The target is ribosomal RNA small subunit methyltransferase G from Gammaproteobacteria.

Target sequence: MAAQERLRAILRQGLAKLDLTLSDAQQQTLLDYVALLDKWNKAYNLSAVRDPLQMISRHLLDSLTVAPCLAEIQADTQHSLSVLDVGTGAGLPGIPLAICYPDIKFILLDSNGKKTRFLFQVKTMLSLDNIQVENTRIERYQCPEQIDIVVSRAFASLSDFVLGCEHLCQPHTRLLAMKGLYPEQELADLPSHWRLQQASAVQVPDTEGERHIIELKQTGKN

Starting minibinder sequence: EPPPPFPADEAGRDLAIALYDAEMARYMSLDDDDEDSLEALKAALESFMRFYRRNFGDPEDFLRRF

Predicted structure:
Amino acid sequence: MAAQERLRAILRQGLAKLDLTLSDAQQQTLLDYVALLDKWNKAYNLSAVRDPLQMISRHLLDSLTVAPCLAEIQADTQHSLSVLDVGTGAGLPGIPLAICYPDIKFILLDSNGKKTRFLFQVKTMLSLDNIQVENTRIERYQCPEQIDIVVSRAFASLSDFVLGCEHLCQPHTRLLAMKGLYPEQELADLPSHWRLQQASAVQVPDTEGERHIIELKQTGKN
Amino acid sequence: EPPPPFPADEAGRDLAIALYDAEMARYMSLDDDDEDSLEALKAALESFMRFYRRNFGDPEDFLRRF
């Protein structure tokens, strides 16, 4: 009772700092996701963060630092968005974003079967009809639909990210890399057919850290 | 249409929660190469969740009771 009220208060304050307005139902669904993660993390090591209080900031609020970039792309797009979260793990950033944007389709991809089975439980328990869970390696994945955005925390470098995902990309596809520091050298090392579209830094509420969201797009070379 | 396996009261709801948790724990514990078992158990869990929603409503109460 008191512990749940504290989690809700930290979440509400963090959302305000990110300028995000979510319904009480969406906020409760985010807390229910943390409860599921906390429950299963004890047996399956789904996340290195083991304290539910820390999961609010280090998982939920960190994931939602992607929201401004997502909103800008949505505003420029004439159709319903489809987002691929590569190496989603326990569903990060994909699950928090899917809860906040029920009209956007999220494909959560991970090669680890224990993690994708946990994601199945999250989907079914929380009625997240806008997510699709894929248990496969990125290099083997083929999507029958066009993907508008690929997001990831999972790649060691930006070059690995663009090269690992480009078979799934259309000319309009945007790649969003979540980095802890501004990746100056990784940007300099990008293949010439990829370019920086935008970089933004967002303070992660209740932490001492920032998240750098690096938006990449294919160049228009002919 | 078969009758529900549990009473549609709080005791039946608690029993349904315990059964689902046990089946989900089994699903989580299987090896990745148990493909037939994984597929069958996934289907059973989906069917169970449809049954639960029809008879007891919102399953998020599983989480708030812990």

All structures and outcomes here are computed rather than measured, and real binding may differ.

The starting design is the first baseline. Its E46 rests against target F120, while its F66 has no steady partner. What do E46A and F66M together do to affinity?

Prediction: Nothing meaningful; modelled affinity holds steady. Binder A46 only grazes target F120, and binder M66 settles against target A35, L36 and K39. A small loss may offset a small gain, and neither substitution is kept.

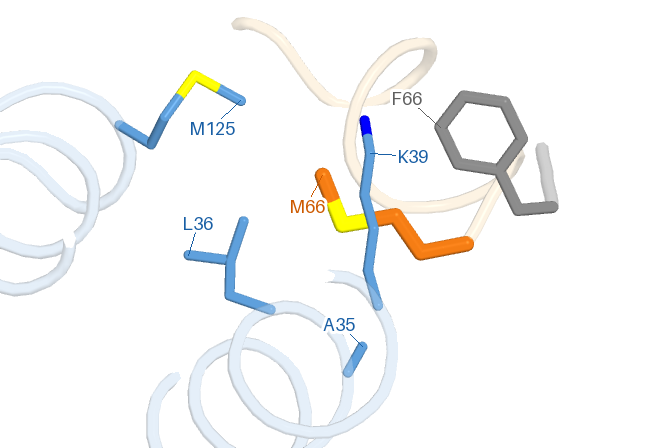
F66M is shown with the old side chain gray, the new one orange, and target A35, L36, K39 and M125 blue. Throughout, dashed lines are the polar contacts of just the one model drawn; the text counts only contacts that most of the models share.

Binder L30, in a loop, makes backbone hydrogen bonds to target K114 and R117, and binder E60 lies near the like-charged target D32. Does L30Y with E60A hurt or help binding?

Prediction: It is expected to hurt, so the baseline stays. Binder A60 removes the like-charge pairing, but binder Y30 bonds only to target R117, and binder M28 also loses its bond to target K114. The bulky ring may unsettle the loop, though neither substitution is isolated.

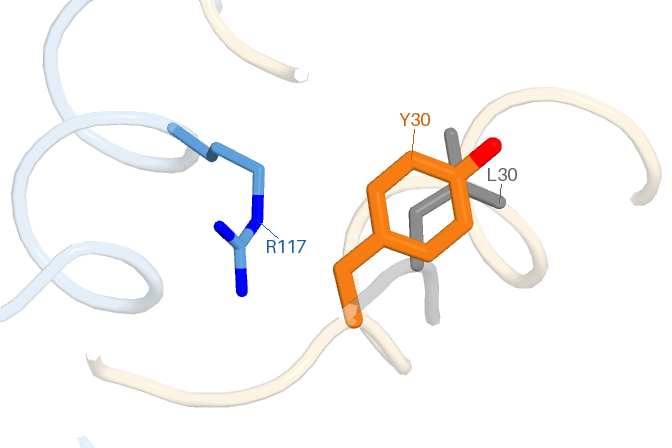
L30Y is shown beside target R117.

Binder L38, in helix 2, lies against target R117, which also bonds to the backbone of binder L30. Is the variant with L30R and L38K a stronger binder?

Prediction: No, it is modelled as far weaker and is discarded. The pose shifts, binder K38 moves onto target F120, and binder R30 lacks the bond to target K114. Added positive charge probably suits the basic patch around target K114 and R117 poorly.

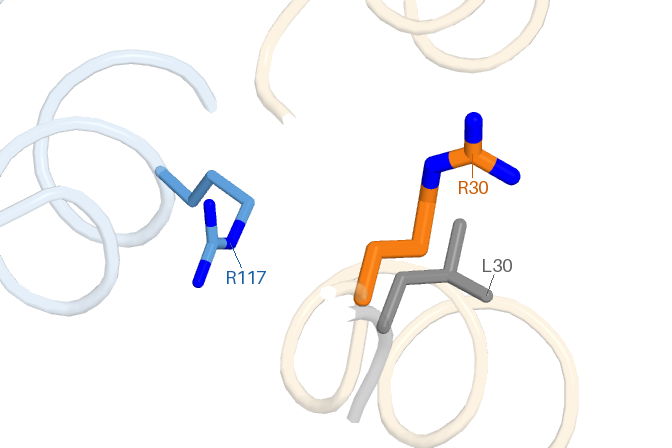
L30R is shown beside target R117.

Binder Y27, in helix 1, lies against target R117 and F120 and bonds to that arginine through its backbone. Binder L63, in helix 3, touches target D32 and L36. Might the variant with Y27R and L63A bind more poorly?

Prediction: Yes, far poorer binding is expected, and the baseline stands. No reliable pose emerges. Arginine may be repelled by target R117, while alanine offers less nonpolar surface than leucine.

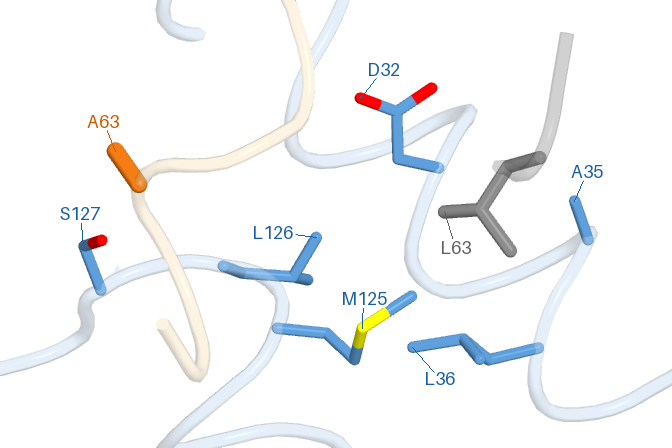
L63A is shown with the variant laid onto the baseline pose, near target D32, A35, L36 and M125.

Binder A25 touches target W40, and binder Y27 meets target R117 and F120. What is the likely effect of A25L with Y27R?

Prediction: Likely a large loss in binding, so neither is kept. The binder cannot be placed with confidence. Both variants carrying Y27R fare badly, which casts suspicion on that charge without clearing A25L.

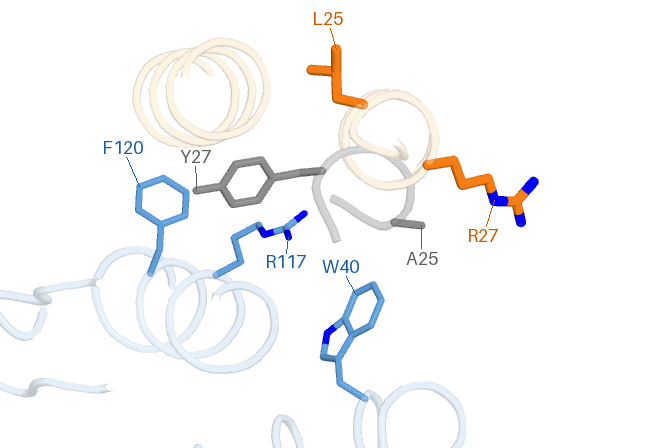
Y27R and A25L are shown with target W40, R117 and F120.

Binder Y20, in helix 1, contacts target M125, and binder E46 contacts target F120. How do Y20R and E46N affect the bound state?

Prediction: The modelled bound state is greatly destabilised, and the variant is dropped. Its pose is too uncertain to give contacts. Since the earlier variant tolerates alanine at binder position 46, placing a charge beside the nonpolar target M125 seems the likelier cause.

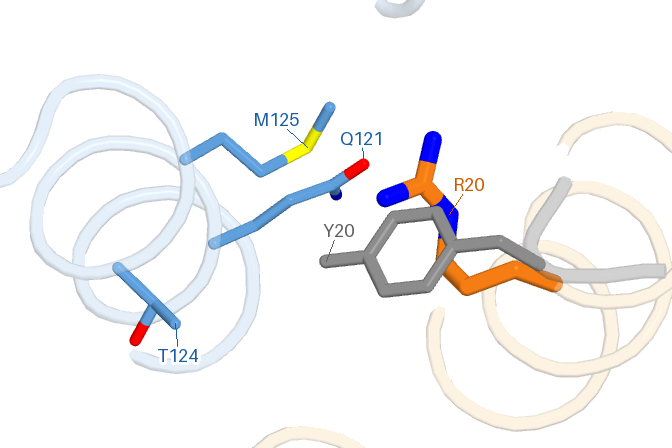
Y20R is shown with target Q121, T124 and M125.

Binder M28 nestles among target W40, Y44, R117 and F118, while binder L63 meets target D32 and L36. What do M28E and L63G do to affinity?

Prediction: They sharply lower predicted affinity and are not retained. With no dependable pose, the explanation rests on chemistry: burying a carboxylate among aromatic rings is costly, and glycine both removes a side chain and tends to loosen a helix.

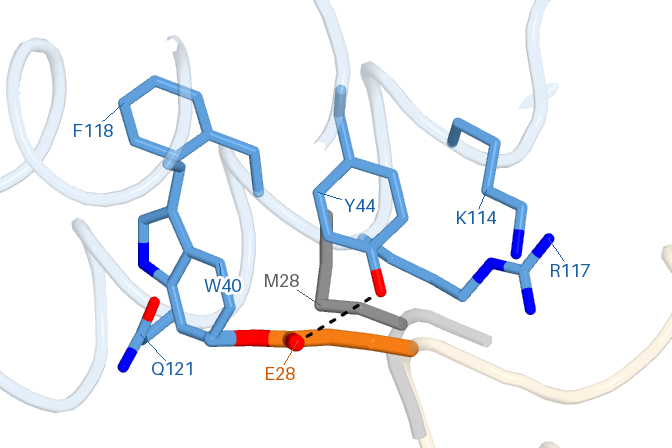
M28E is shown among target W40, Y44, K114, R117, F118 and Q121.

Binder Y20 covers target M125, and binder Y27 leans on target R117 and F120. Do Y20T and Y27D hurt or help binding?

Prediction: They are expected to hurt badly, leaving the baseline in place. No trustworthy bound arrangement appears. Short polar side chains probably cannot replace the broad packing surfaces of the rings, even though aspartate complements arginine in charge.

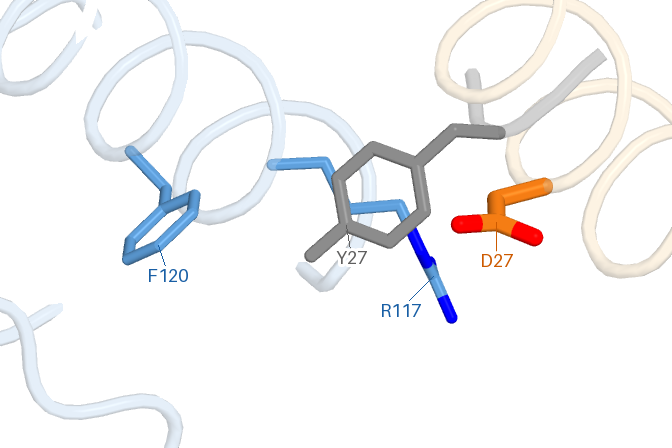
Y27D is shown with target R117 and F120.

Binder A25 touches target W40, and the binder's own D32, in a loop, forms a salt bridge with target R117. Is the variant with A25W and D32S a stronger binder?

Prediction: No, it is predicted to bind about as well and is not adopted. Binder W25 reaches target W40 and A43, and binder S32 hydrogen-bonds to target R117. The added packing may balance the loss of the salt bridge and of binder S29's backbone bonds to target Y44 and K114.

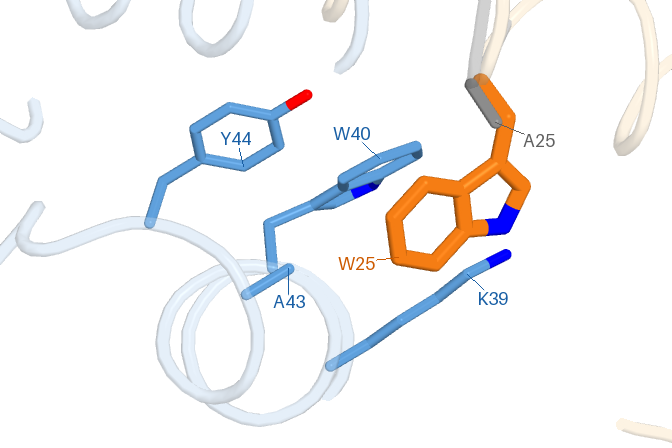
A25W is shown with target K39, W40, A43 and Y44.

Binder Y27 sits against target R117 and F120, and binder L63 against target D32 and L36. Might Y27F with L63I bind more poorly?

Prediction: No; similar binding is expected, and the baseline is unchanged. Binder F27 preserves the tyrosine's contacts, suggesting that the hydroxyl is dispensable. Binder I63 trades target L36 for M125, another nonpolar partner.

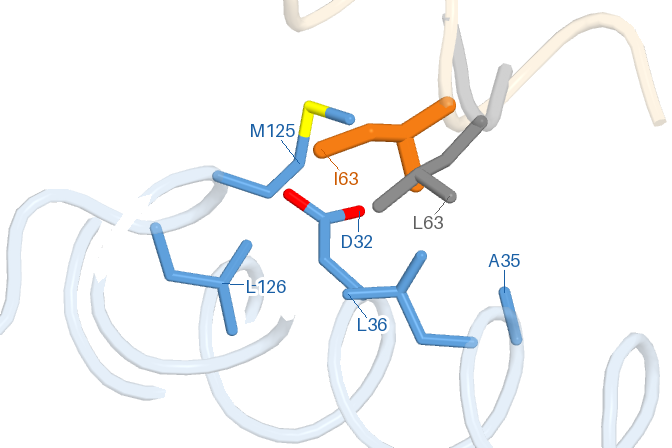
L63I is shown with target D32, A35, L36, M125 and L126.

Binder L30 bonds through its backbone to target K114 and R117, while binder L63 touches target D32 and L36. What is the likely effect of L30V with L63V?

Prediction: Likely no real change, and neither carries forward. Binder V30 keeps the backbone bonds, and binder V63 keeps its partners while adding target M125. A smaller aliphatic side chain appears sufficient at both sites.

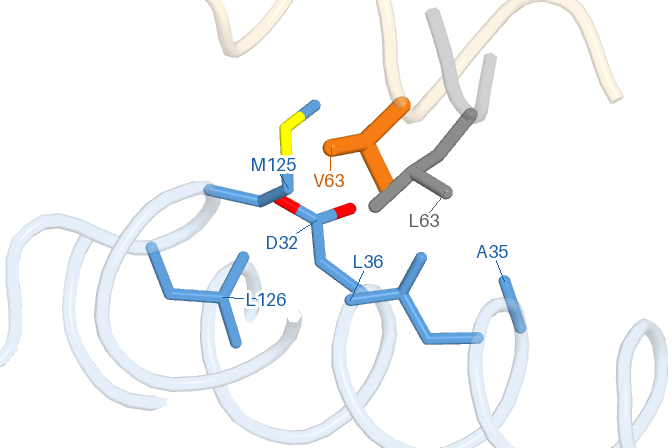
L63V is shown with target D32, A35, L36, M125 and L126.

Binder M28 contacts the aromatic cluster of target W40, Y44 and F118, and binder D32 pairs with target R117. How would you characterise the impact of M28E and D32E on the bound state?

Prediction: The computed bound state is strongly destabilised, and the variant is set aside. Its placement is unresolved. D32E conserves charge, whereas M28E again puts an acid in nonpolar surroundings, making it the more plausible cause.

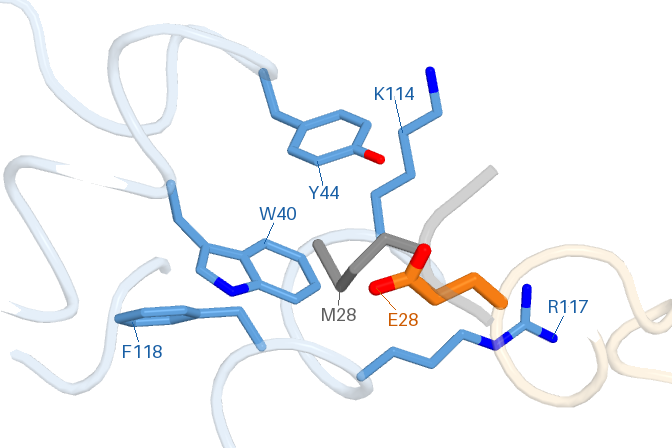
M28E is shown among target W40, Y44, K114, R117 and F118.

Binder M24, in helix 1, touches target W40, F120 and Q121, while binder S37, in helix 2, has no lasting target contact. What do M24F and S37G do to affinity?

Prediction: They raise predicted affinity, and this variant becomes the baseline. Binder F24 lies against target W40, R117 and Q121. Target W40 gains contact with binder D21 and loses it with binder A25 and M28. A rigid ring may fill this site better than methionine, although binder G37, still without a steady partner, could contribute indirectly.

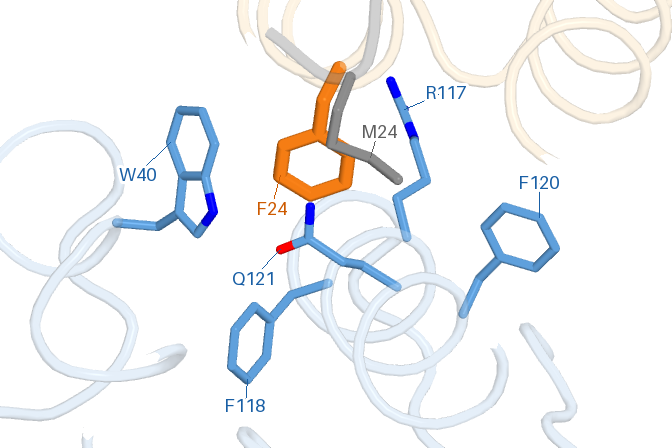
M24F is shown among target W40, R117, F118, F120 and Q121.

In this baseline, binder Y27 still meets target R117 and F120, and binder E60 has no steady partner. Do Y27L and E60A hurt or help binding?

Prediction: They are expected to help, and both join the baseline. Binder L27 retains the tyrosine's contacts, binder A60 brushes target D32 and L126, and binder F24 now reaches target F118, though binder F62 loses its contacts with target K39 and M125. Leucine may let helix 1 settle better, and alanine removes an acid from the vicinity of target D32. The credit cannot be divided between them.

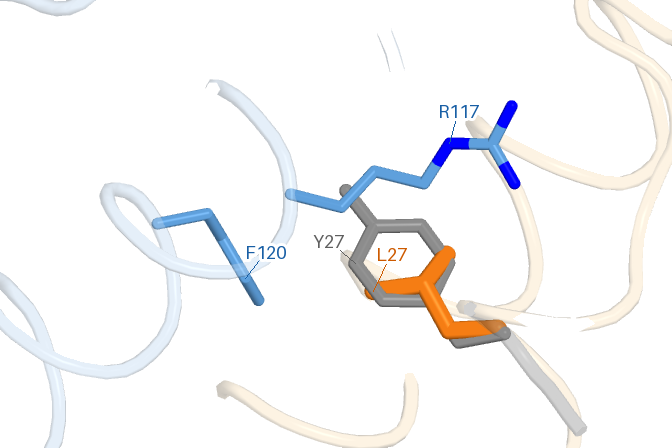
Y27L is shown with target R117 and F120.

Binder S29, at the end of helix 1, only skims target K114 and R117, and binder L38 rests on that arginine. Is the variant with S29D and L38R a stronger binder?

Prediction: No, it is modelled as much weaker and is rejected. Binder D29 touches and hydrogen-bonds to target Y44, and binder R38 still meets target R117, so the contacts do not explain the drop. Repulsion between the arginines is plausible and would fit the L38K variant too.

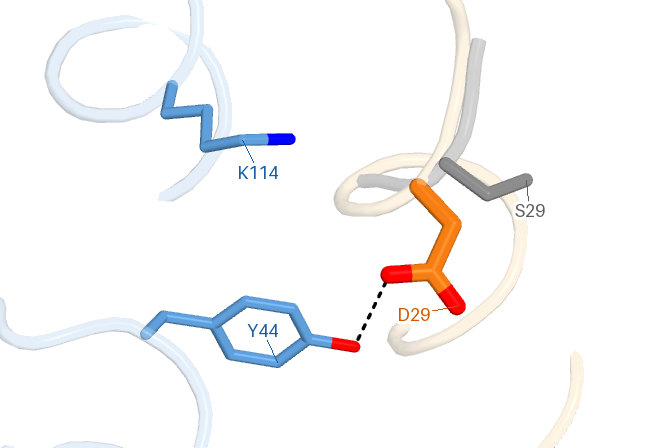
S29D is shown with target Y44 and K114.

The best design by prediction carries M24F, Y27L, S37G and E60A: EPPPPFPADEAGRDLAIALYDAEFARLMSLDDDDEDGLEALKAALESFMRFYRRNFGDPADFLRRF

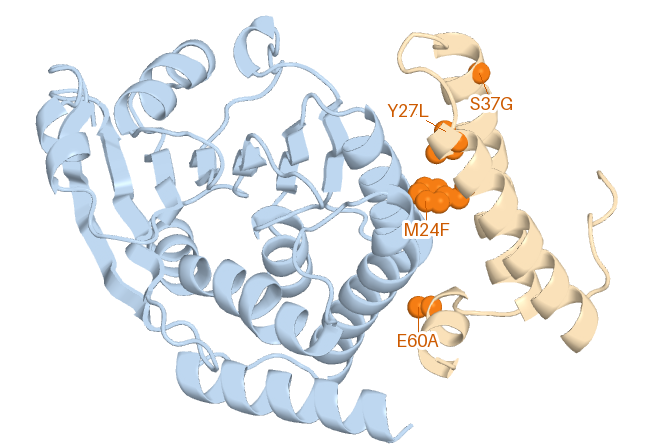
The final complex is shown with the target pale blue, the binder pale orange, and side chains that differ from the start as orange spheres.

The predictions favour a largely nonpolar face on binder helix 1: Y20 against target Q121 and M125, phenylalanine at 24 against target W40 and F118, leucine or an aromatic ring at 27 against target R117 and F120, and M28 against target Y44, K114 and R117. Binder L38, L45, M49 and P59 extend this surface, and binder position 63 accepts leucine, isoleucine or valine.

Around that core, the favoured design keeps salt bridges from binder D21, D32 and R64 to target K39, R117 and D32, respectively, although serine is tolerated at binder position 32 alongside A25W. Leucine or valine at binder position 30 preserves the backbone bonds to target K114 and R117.

Because every substitution comes paired with another, individual effects remain inferences. Within that limit, the predictions disfavour charge at binder positions 20, 27 and 28, basic residues at 30 and 38, a bulky ring at 30, and trimming 63 to alanine or glycine.